# A minibinder against a cupin barrel strand

A phenylalanine sits on a β-strand in the middle of this site, with a proline and a lysine a few residues before it. The target is a bacterial Cupin 2 conserved barrel domain-containing protein, and the binder is a 64-residue miniprotein.

Target sequence: MNKVFCLFIIFFSISCAKIEKDYILPEEVSPDVYKVLLENEDVKVLEVTFAPGQSDNMHDHGVMTFYAVKGGKLQATLTDGTVRENKAPDGFVGHRNTRTTHQMKNMSNDTVKVIIVEHKNIKPIKN

Starting binder: GRKEPELIIYVAVPESKYKGDVDEFEKAAKKFAKKNFPEYKPIEFRVLLYDDDGNNSAFPLYLD

Backbone model:
Amino acid sequence: MNKVFCLFIIFFSISCAKIEKDYILPEEVSPDVYKVLLENEDVKVLEVTFAPGQSDNMHDHGVMTFYAVKGGKLQATLTDGTVRENKAPDGFVGHRNTRTTHQMKNMSNDTVKVIIVEHKNIKPIKN
Amino acid sequence: GRKEPELIIYVAVPESKYKGDVDEFEKAAKKFAKKNFPEYKPIEFRVLLYDDDGNNSAFPLYLD
């Protein structure tokens, strides 16, 4: 009896119709790096894991809070080509009110692991 | 586990002034603590980074 299977197919199809053109989802363009741990109407929780030297692809975040489970040296490249490097300790926490669009690379010799909470109902102050 | 700090120092630093390297910041914090508070161990710095857009970050530095 496959009643549960049919329900999952219908739900999955409806969810796929909501992808916005101008917003690049990190878990879609870099599934090796970003994993969705939890998603509801209010939040999306991502587990972010960079192996040593690993890069992701250019992607977007909305308003977010993040916590470095395992810190390291990360290089960010912005859409205008600006490159920034930050070396953050374990326990580094941040909150971003603005939309973030960047590509990241782990410049460390160890794994970097970050938990991101995206706040789906808060509009970034700089669109 | 970890011993409670005898002194906690709160520091607010504009993001534009933070060089993005916790090891360099830690060196400066150790020098400051040794010069000004040599009788205190452990010391914990509680660092807040901020900018004009209301973005902020925080991290502890524990010096034993």

All structures and outcomes here come from a structural model and are plausible predictions, not measurements.

At the start, the binder's third strand pairs with target V93 and H95, while binder L49, S57 and F59 rest against the phenylalanine, target F92. Binder residues 20 to 23 meet target K87 and P89. Every mutation is in the binder, and each variant is built on and compared with the incumbent, the best design so far.

## The pairing strand and nearby loops

Were the binder to carry D21->L, V22->A and D53->F, how would it fare?

Likely far worse, with no reliable bound arrangement. In the incumbent, binder V22 lies against target K87 and P89, D21 grazes K87, and D53 touches target T98 and forms a salt bridge with target K126. Alanine offers less surface and phenylalanine has no charge, so either could contribute.

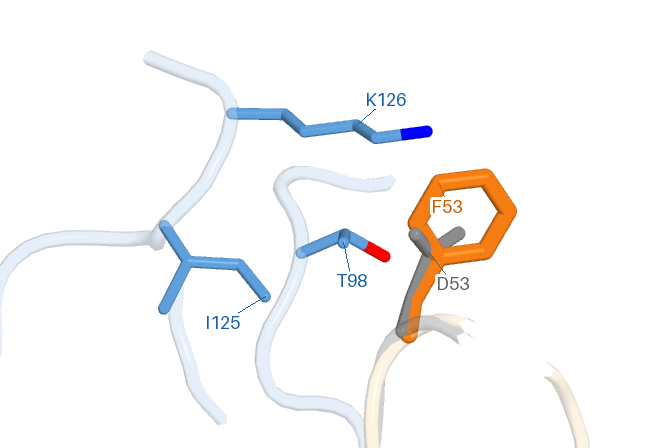
D53->F overlaid on the earlier pose near target T98, I125 and K126, with the old side chain gray, the new one orange and target residues blue. Dashes in these pictures mark polar contacts in a single prediction; the text goes by what most predictions agree on, which may be fewer bonds.

Would N55->Q with A58->E be a gain or a loss?

A large predicted loss, and the model cannot place the binder with confidence. Binder N55 rests on target R96 and hydrogen-bonds to target T98 and the N97 backbone, while A58 pairs with the backbone of target V93. Glutamine's extra carbon may carry the amide past its partners, though the new glutamate could also matter.

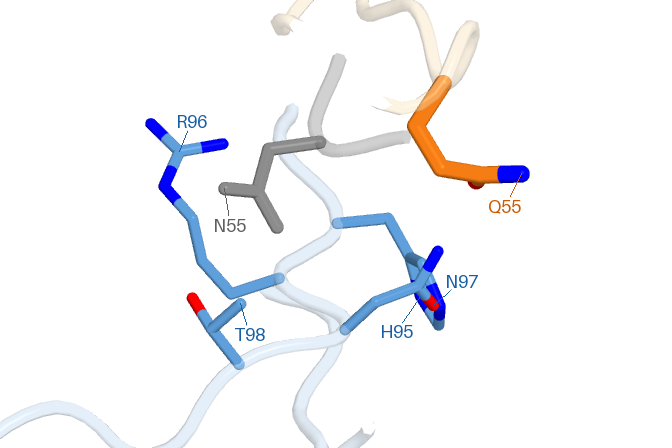
N55->Q overlaid on the earlier pose beside target R96, N97 and T98.

What's the verdict on N56->T with S57->A?

Neutral: predicted binding is about the same, and the incumbent stays. Binder T56 keeps the backbone pairing with target H95, and A57 still touches target F92. Their hydrogen bonds to target R96 disappear, which suggests those bonds are dispensable here.

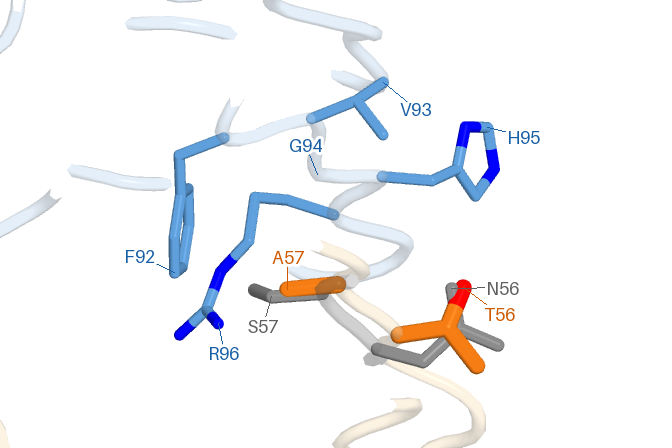
N56->T and S57->A with target F92, H95 and R96.

If D53->E and F59->V went in, would the complex be more or less stable?

Much less stable, by prediction, and no convincing pose emerges. Binder F59 covers target P89 and F92, flat nonpolar surfaces that suit an aromatic ring and that valine may fail to reach. Glutamate keeps the charge that D53 offers target K126 but extends it, so neither mutation is cleared.

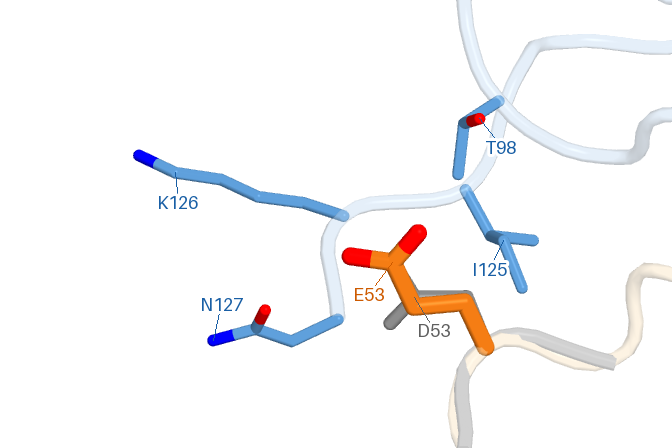
D53->E near target T98, I125 and K126.

Do E4->K, V13->I and N56->Y weaken or strengthen the binder's grip?

They are predicted to strengthen it, and all three carry forward in a new incumbent. Binder Y56 makes the same backbone bonds to target H95 and R96 as asparagine does, and positions 4 and 13 have no lasting target contact before or after. These contacts do not explain the gain, although tyrosine and isoleucine both favor β-strands and might steady the fold.

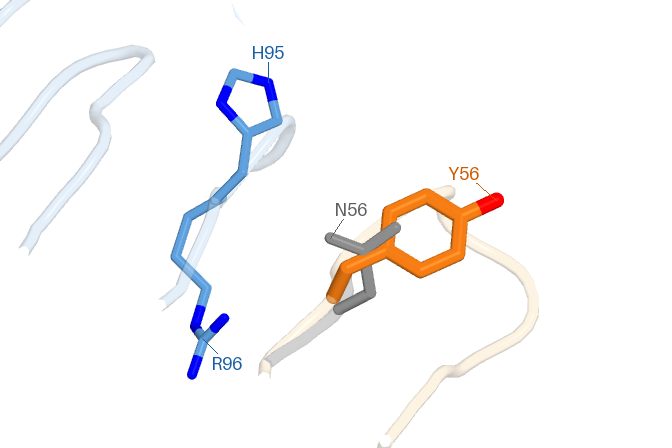
N56->Y beside target H95 and R96.

## The loop at target K87

How would a binder with G20->A, D21->V and D53->G compare with the incumbent?

Likely far worse, with its position on the target unresolved. Binder G20 hydrogen-bonds backbone to backbone with target K87, which D21 only brushes. Glycine permits bends that other residues resist, so even alanine may distort this loop. D53->G also removes a side chain that now touches target T98 and I125.

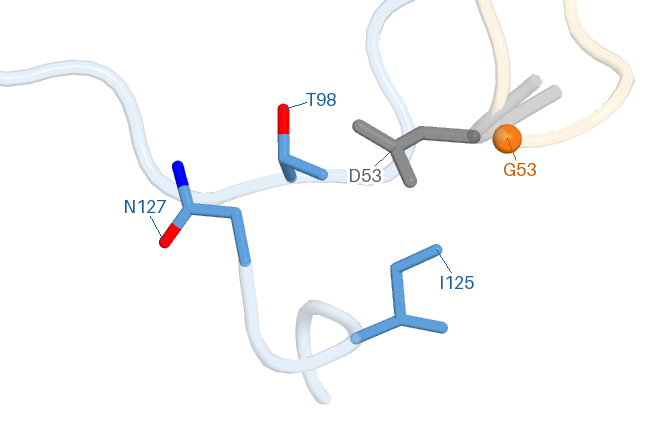
D53->G overlaid on the earlier pose near target T98, I125 and N127.

Would G20->R, D21->E and N55->W amount to a gain or a loss?

A heavy loss in the model, which finds no dependable complex. Arginine replaces the glycine bonded to target K87 and brings a like charge near that lysine, while position 21 stays acidic. Tryptophan cannot reproduce the small amide that links binder N55 to target N97 and T98. The damage could come from either end of the interface.

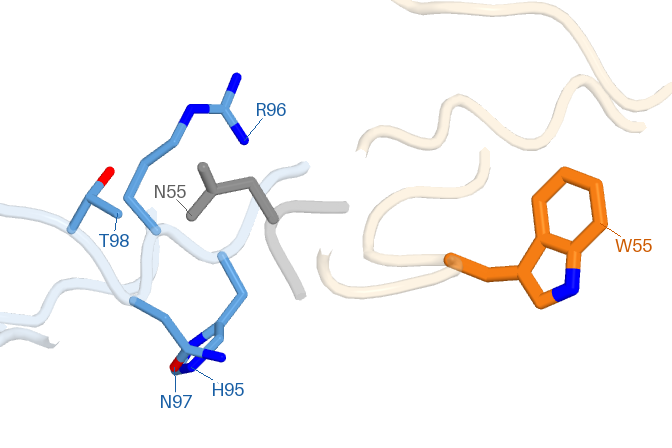
N55->W overlaid on the earlier pose beside target R96, N97 and T98.

What's the verdict on G20->K, L49->P and S57->A?

Strongly unfavorable for predicted binding, with no trustworthy pose. S57->A, which removes the hydroxyl bonded to target R96, is tolerated in the earlier variant with N56->T, so suspicion falls on the others. Lysine replaces the loop glycine at target K87. Proline replaces a leucine lying against target F92 and, lacking a backbone NH, may disrupt the binder's second strand.

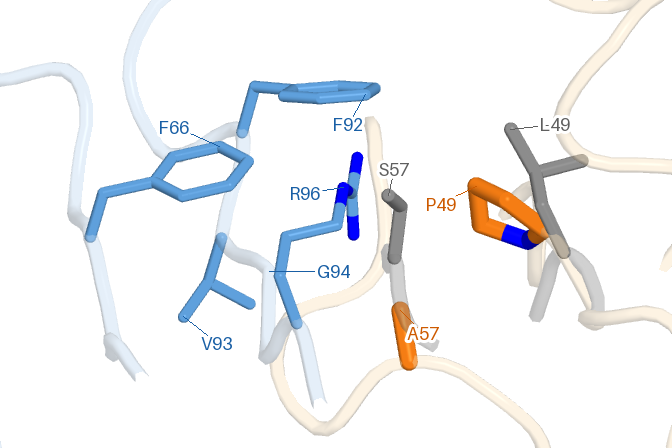
S57->A and L49->P overlaid on the earlier pose with target F66, F92 and R96.

## Around target P89

With P42->R and P60->R, would the complex be more or less stable?

Far more stable, the model predicts, and this variant becomes the incumbent. Binder P60 only skims target P89, D90 and G91, and R60 makes no persistent contact. Position 42 makes none before or after. The contacts give no explanation, but both positions lie in strands, where removing proline may improve the backbone geometry. Neither mutation can be credited alone.

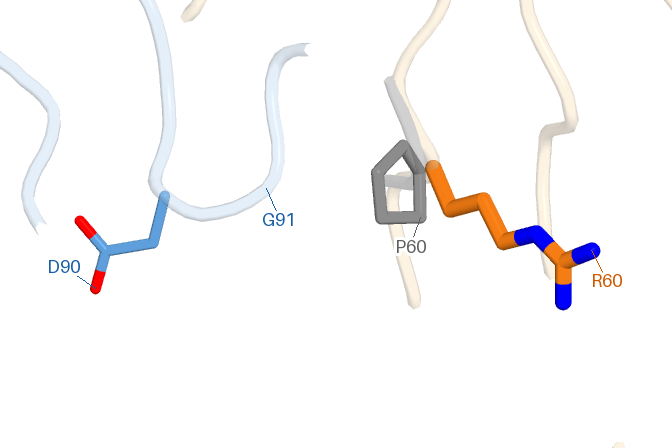
P60->R near target D90 and G91.

Do V22->L and A58->H loosen or tighten the grip?

They loosen it, according to the prediction. At the start of the binder's first helix, L22 still touches target K87 and P89 but loses valine's backbone bond to K87, perhaps because its different shape shifts the chain. Binder H58 keeps the pairing with target V93. A new salt bridge from binder E15 to target R96 and a backbone bond from binder D53 to target N97 do not make up the difference.

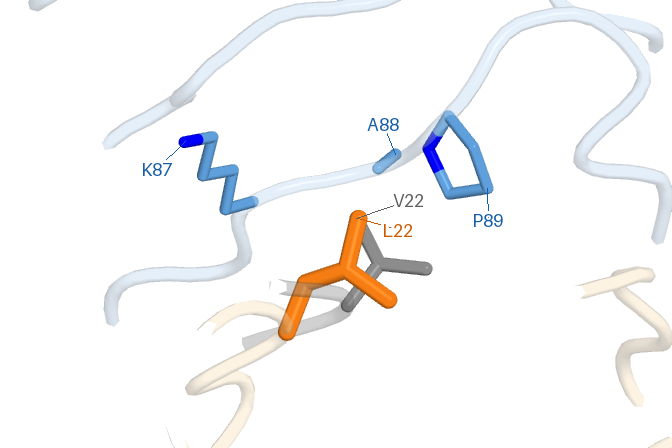
V22->L against target K87, A88 and P89.

Were the binder to carry G20->Y and A58->E, how would it fare?

Likely far worse. Binder Y20 loses the backbone bond to target K87 and merely grazes target N86. Binder E58 stays paired with target V93 and now leans against it too. The E15 and D53 contacts of the previous variant reappear, but binder L49 leaves target F92, and binder Y56 and S57 lose their bonds to target R96. The binder appears to sit differently as a whole.

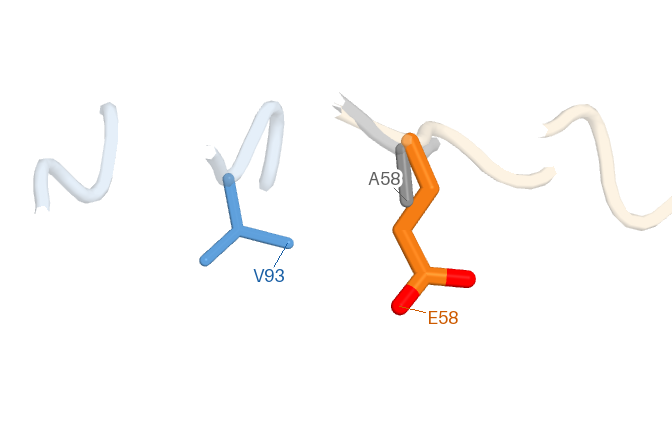
A58->E beside target V93.

Would V22->I with F59->Y be a gain or a loss?

A large predicted loss, despite the conservative chemistry. Binder I22 loses the backbone bond to target K87 and hardly reaches K87 or P89, whereas Y59 still covers target P89 and F92. The visible change is at position 22, suggesting that valine's size matters, though a cost from tyrosine's hydroxyl cannot be excluded.

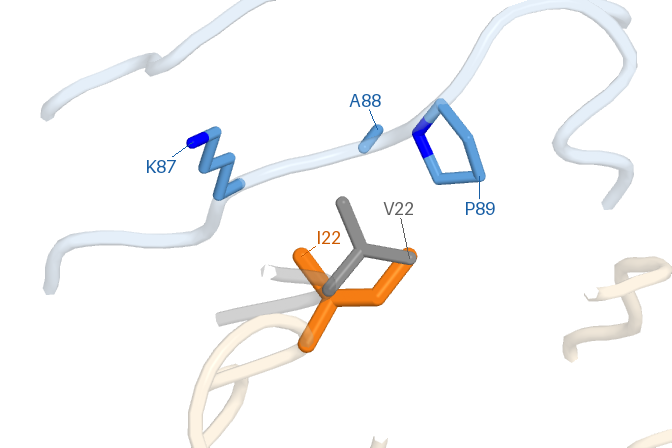
V22->I near target K87, A88 and P89.

## The flanks of the interface

What's the verdict on N55->W, Y56->Q and A58->Y?

Very unfavorable, with much weaker predicted binding and no settled pose. All three lie on the strand that pairs with target V93 and H95. Tryptophan again displaces the amide of binder N55, which in this incumbent bonds to the backbones of target N97 and T98. That is a plausible cause, but changes at 56 and 58 could also unsettle the pairing.

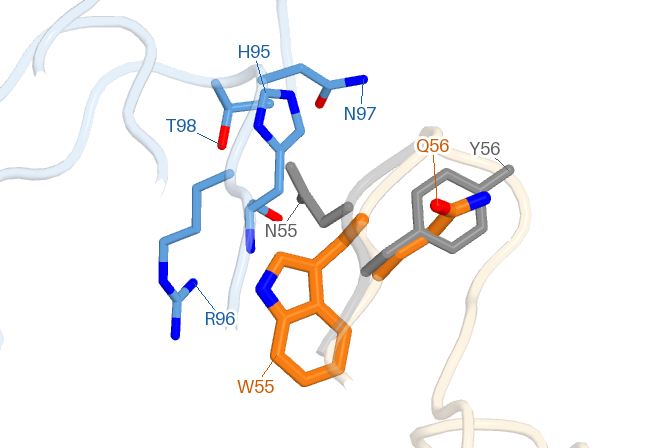
N55->W and Y56->Q overlaid on the earlier pose along target H95, R96, N97 and T98.

If G20->S and D21->I went in, would the complex be more or less stable?

Much less stable in the model. In the incumbent, binder G20 bonds to the backbone of target K87 and D21 rests against that lysine; neither replacement keeps a steady contact. Binder V22 also loses its bond to K87 and its contact with target P89, and D23 no longer rests on K87. A change in loop shape seems to pull the neighboring helix away.

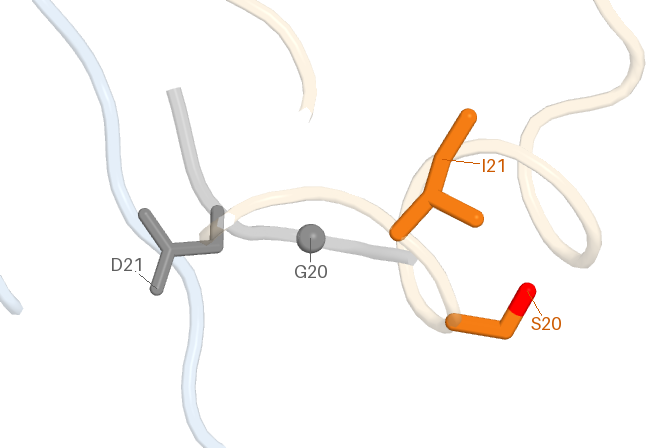
G20->S and D21->I with the old binder overlaid on the new pose, and no target residue close enough to draw.

Do Y18->F and D53->E weaken or strengthen the grip?

They are expected to weaken it greatly. Binder F18 loses tyrosine's faint contact with target N86, E53 touches target T98 as aspartate does, and binder V22 gains contact with target A88. Such small shifts do not explain the drop. The missing hydroxyl or the longer acid may disturb the binder's own loops.

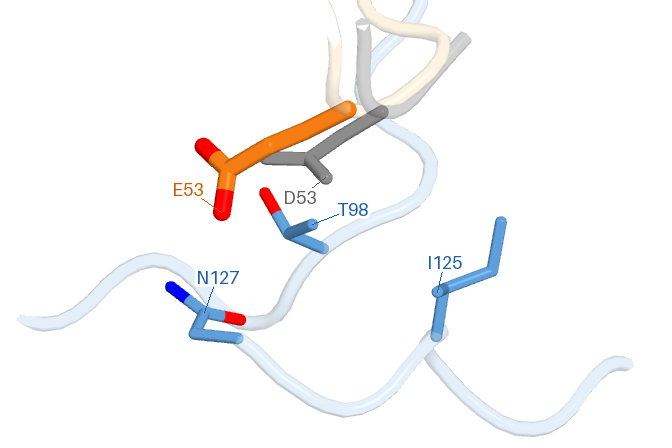
D53->E near target T98, I125 and N127.

How would a binder with G54->E, Y56->D and F59->Q fare?

Likely far worse, with no credible placement on the target. Binder G54 bonds through its backbone to target N97, where a side chain may not fit. Aspartate is a poor strand former to put opposite target H95, and glutamine replaces the ring on target P89 and F92 with a polar group. Any of these could be responsible.

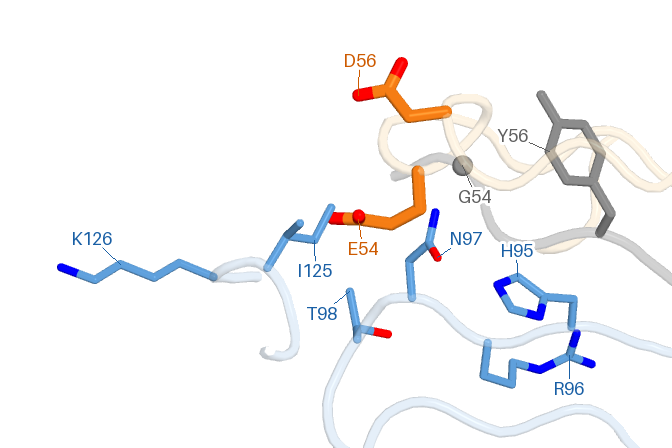
Y56->D and G54->E overlaid on the earlier pose near target H95, R96, N97 and T98.

## What the site asks of a binder

The best design carries E4->K, V13->I, P42->R, N56->Y and P60->R. It is predicted to bind far better than the start, through a confidently modelled interface.

Final binder: GRKKPELIIYVAIPESKYKGDVDEFEKAAKKFAKKNFPEYKRIEFRVLLYDDDGNYSAFRLYLD

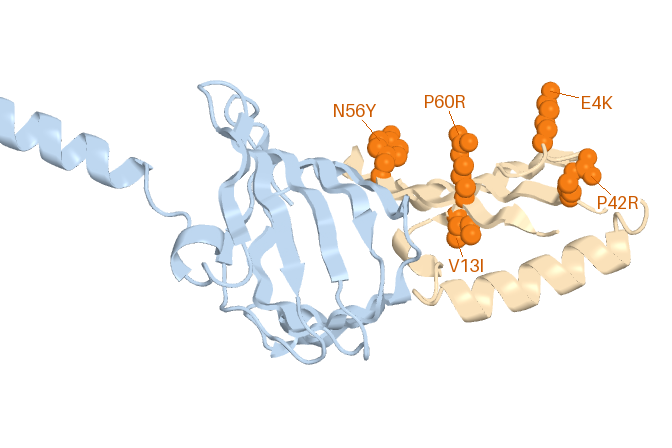
The final complex, with the target pale blue, the binder pale orange and side chains that differ from the start as orange spheres.

The predictions favor a binder strand that pairs with target V93 and H95 through positions 58 and 56. Position 56 accepts asparagine, threonine or tyrosine, while small alanine remains the best-supported choice at 58. Binder L49 and F59 supply nonpolar cover for target F92, with F59 also reaching target P89, and the hydroxyl of binder S57 appears optional.

At one flank, the model favors binder G54, the short amide of N55 and the short acid of D53 beside target N97 and T98. At the other, it favors binder G20 and V22 for backbone bonds to target K87, with D21 alongside and D23 supplying a salt bridge.

Every variant that replaces binder G20, V22, D53, N55, A58 or F59 fares worse in the model, so changes there are best avoided, though none is tested singly. The predicted gains come from variants that leave these contacts in place, the largest when arginines replace the strand prolines at 42 and 60.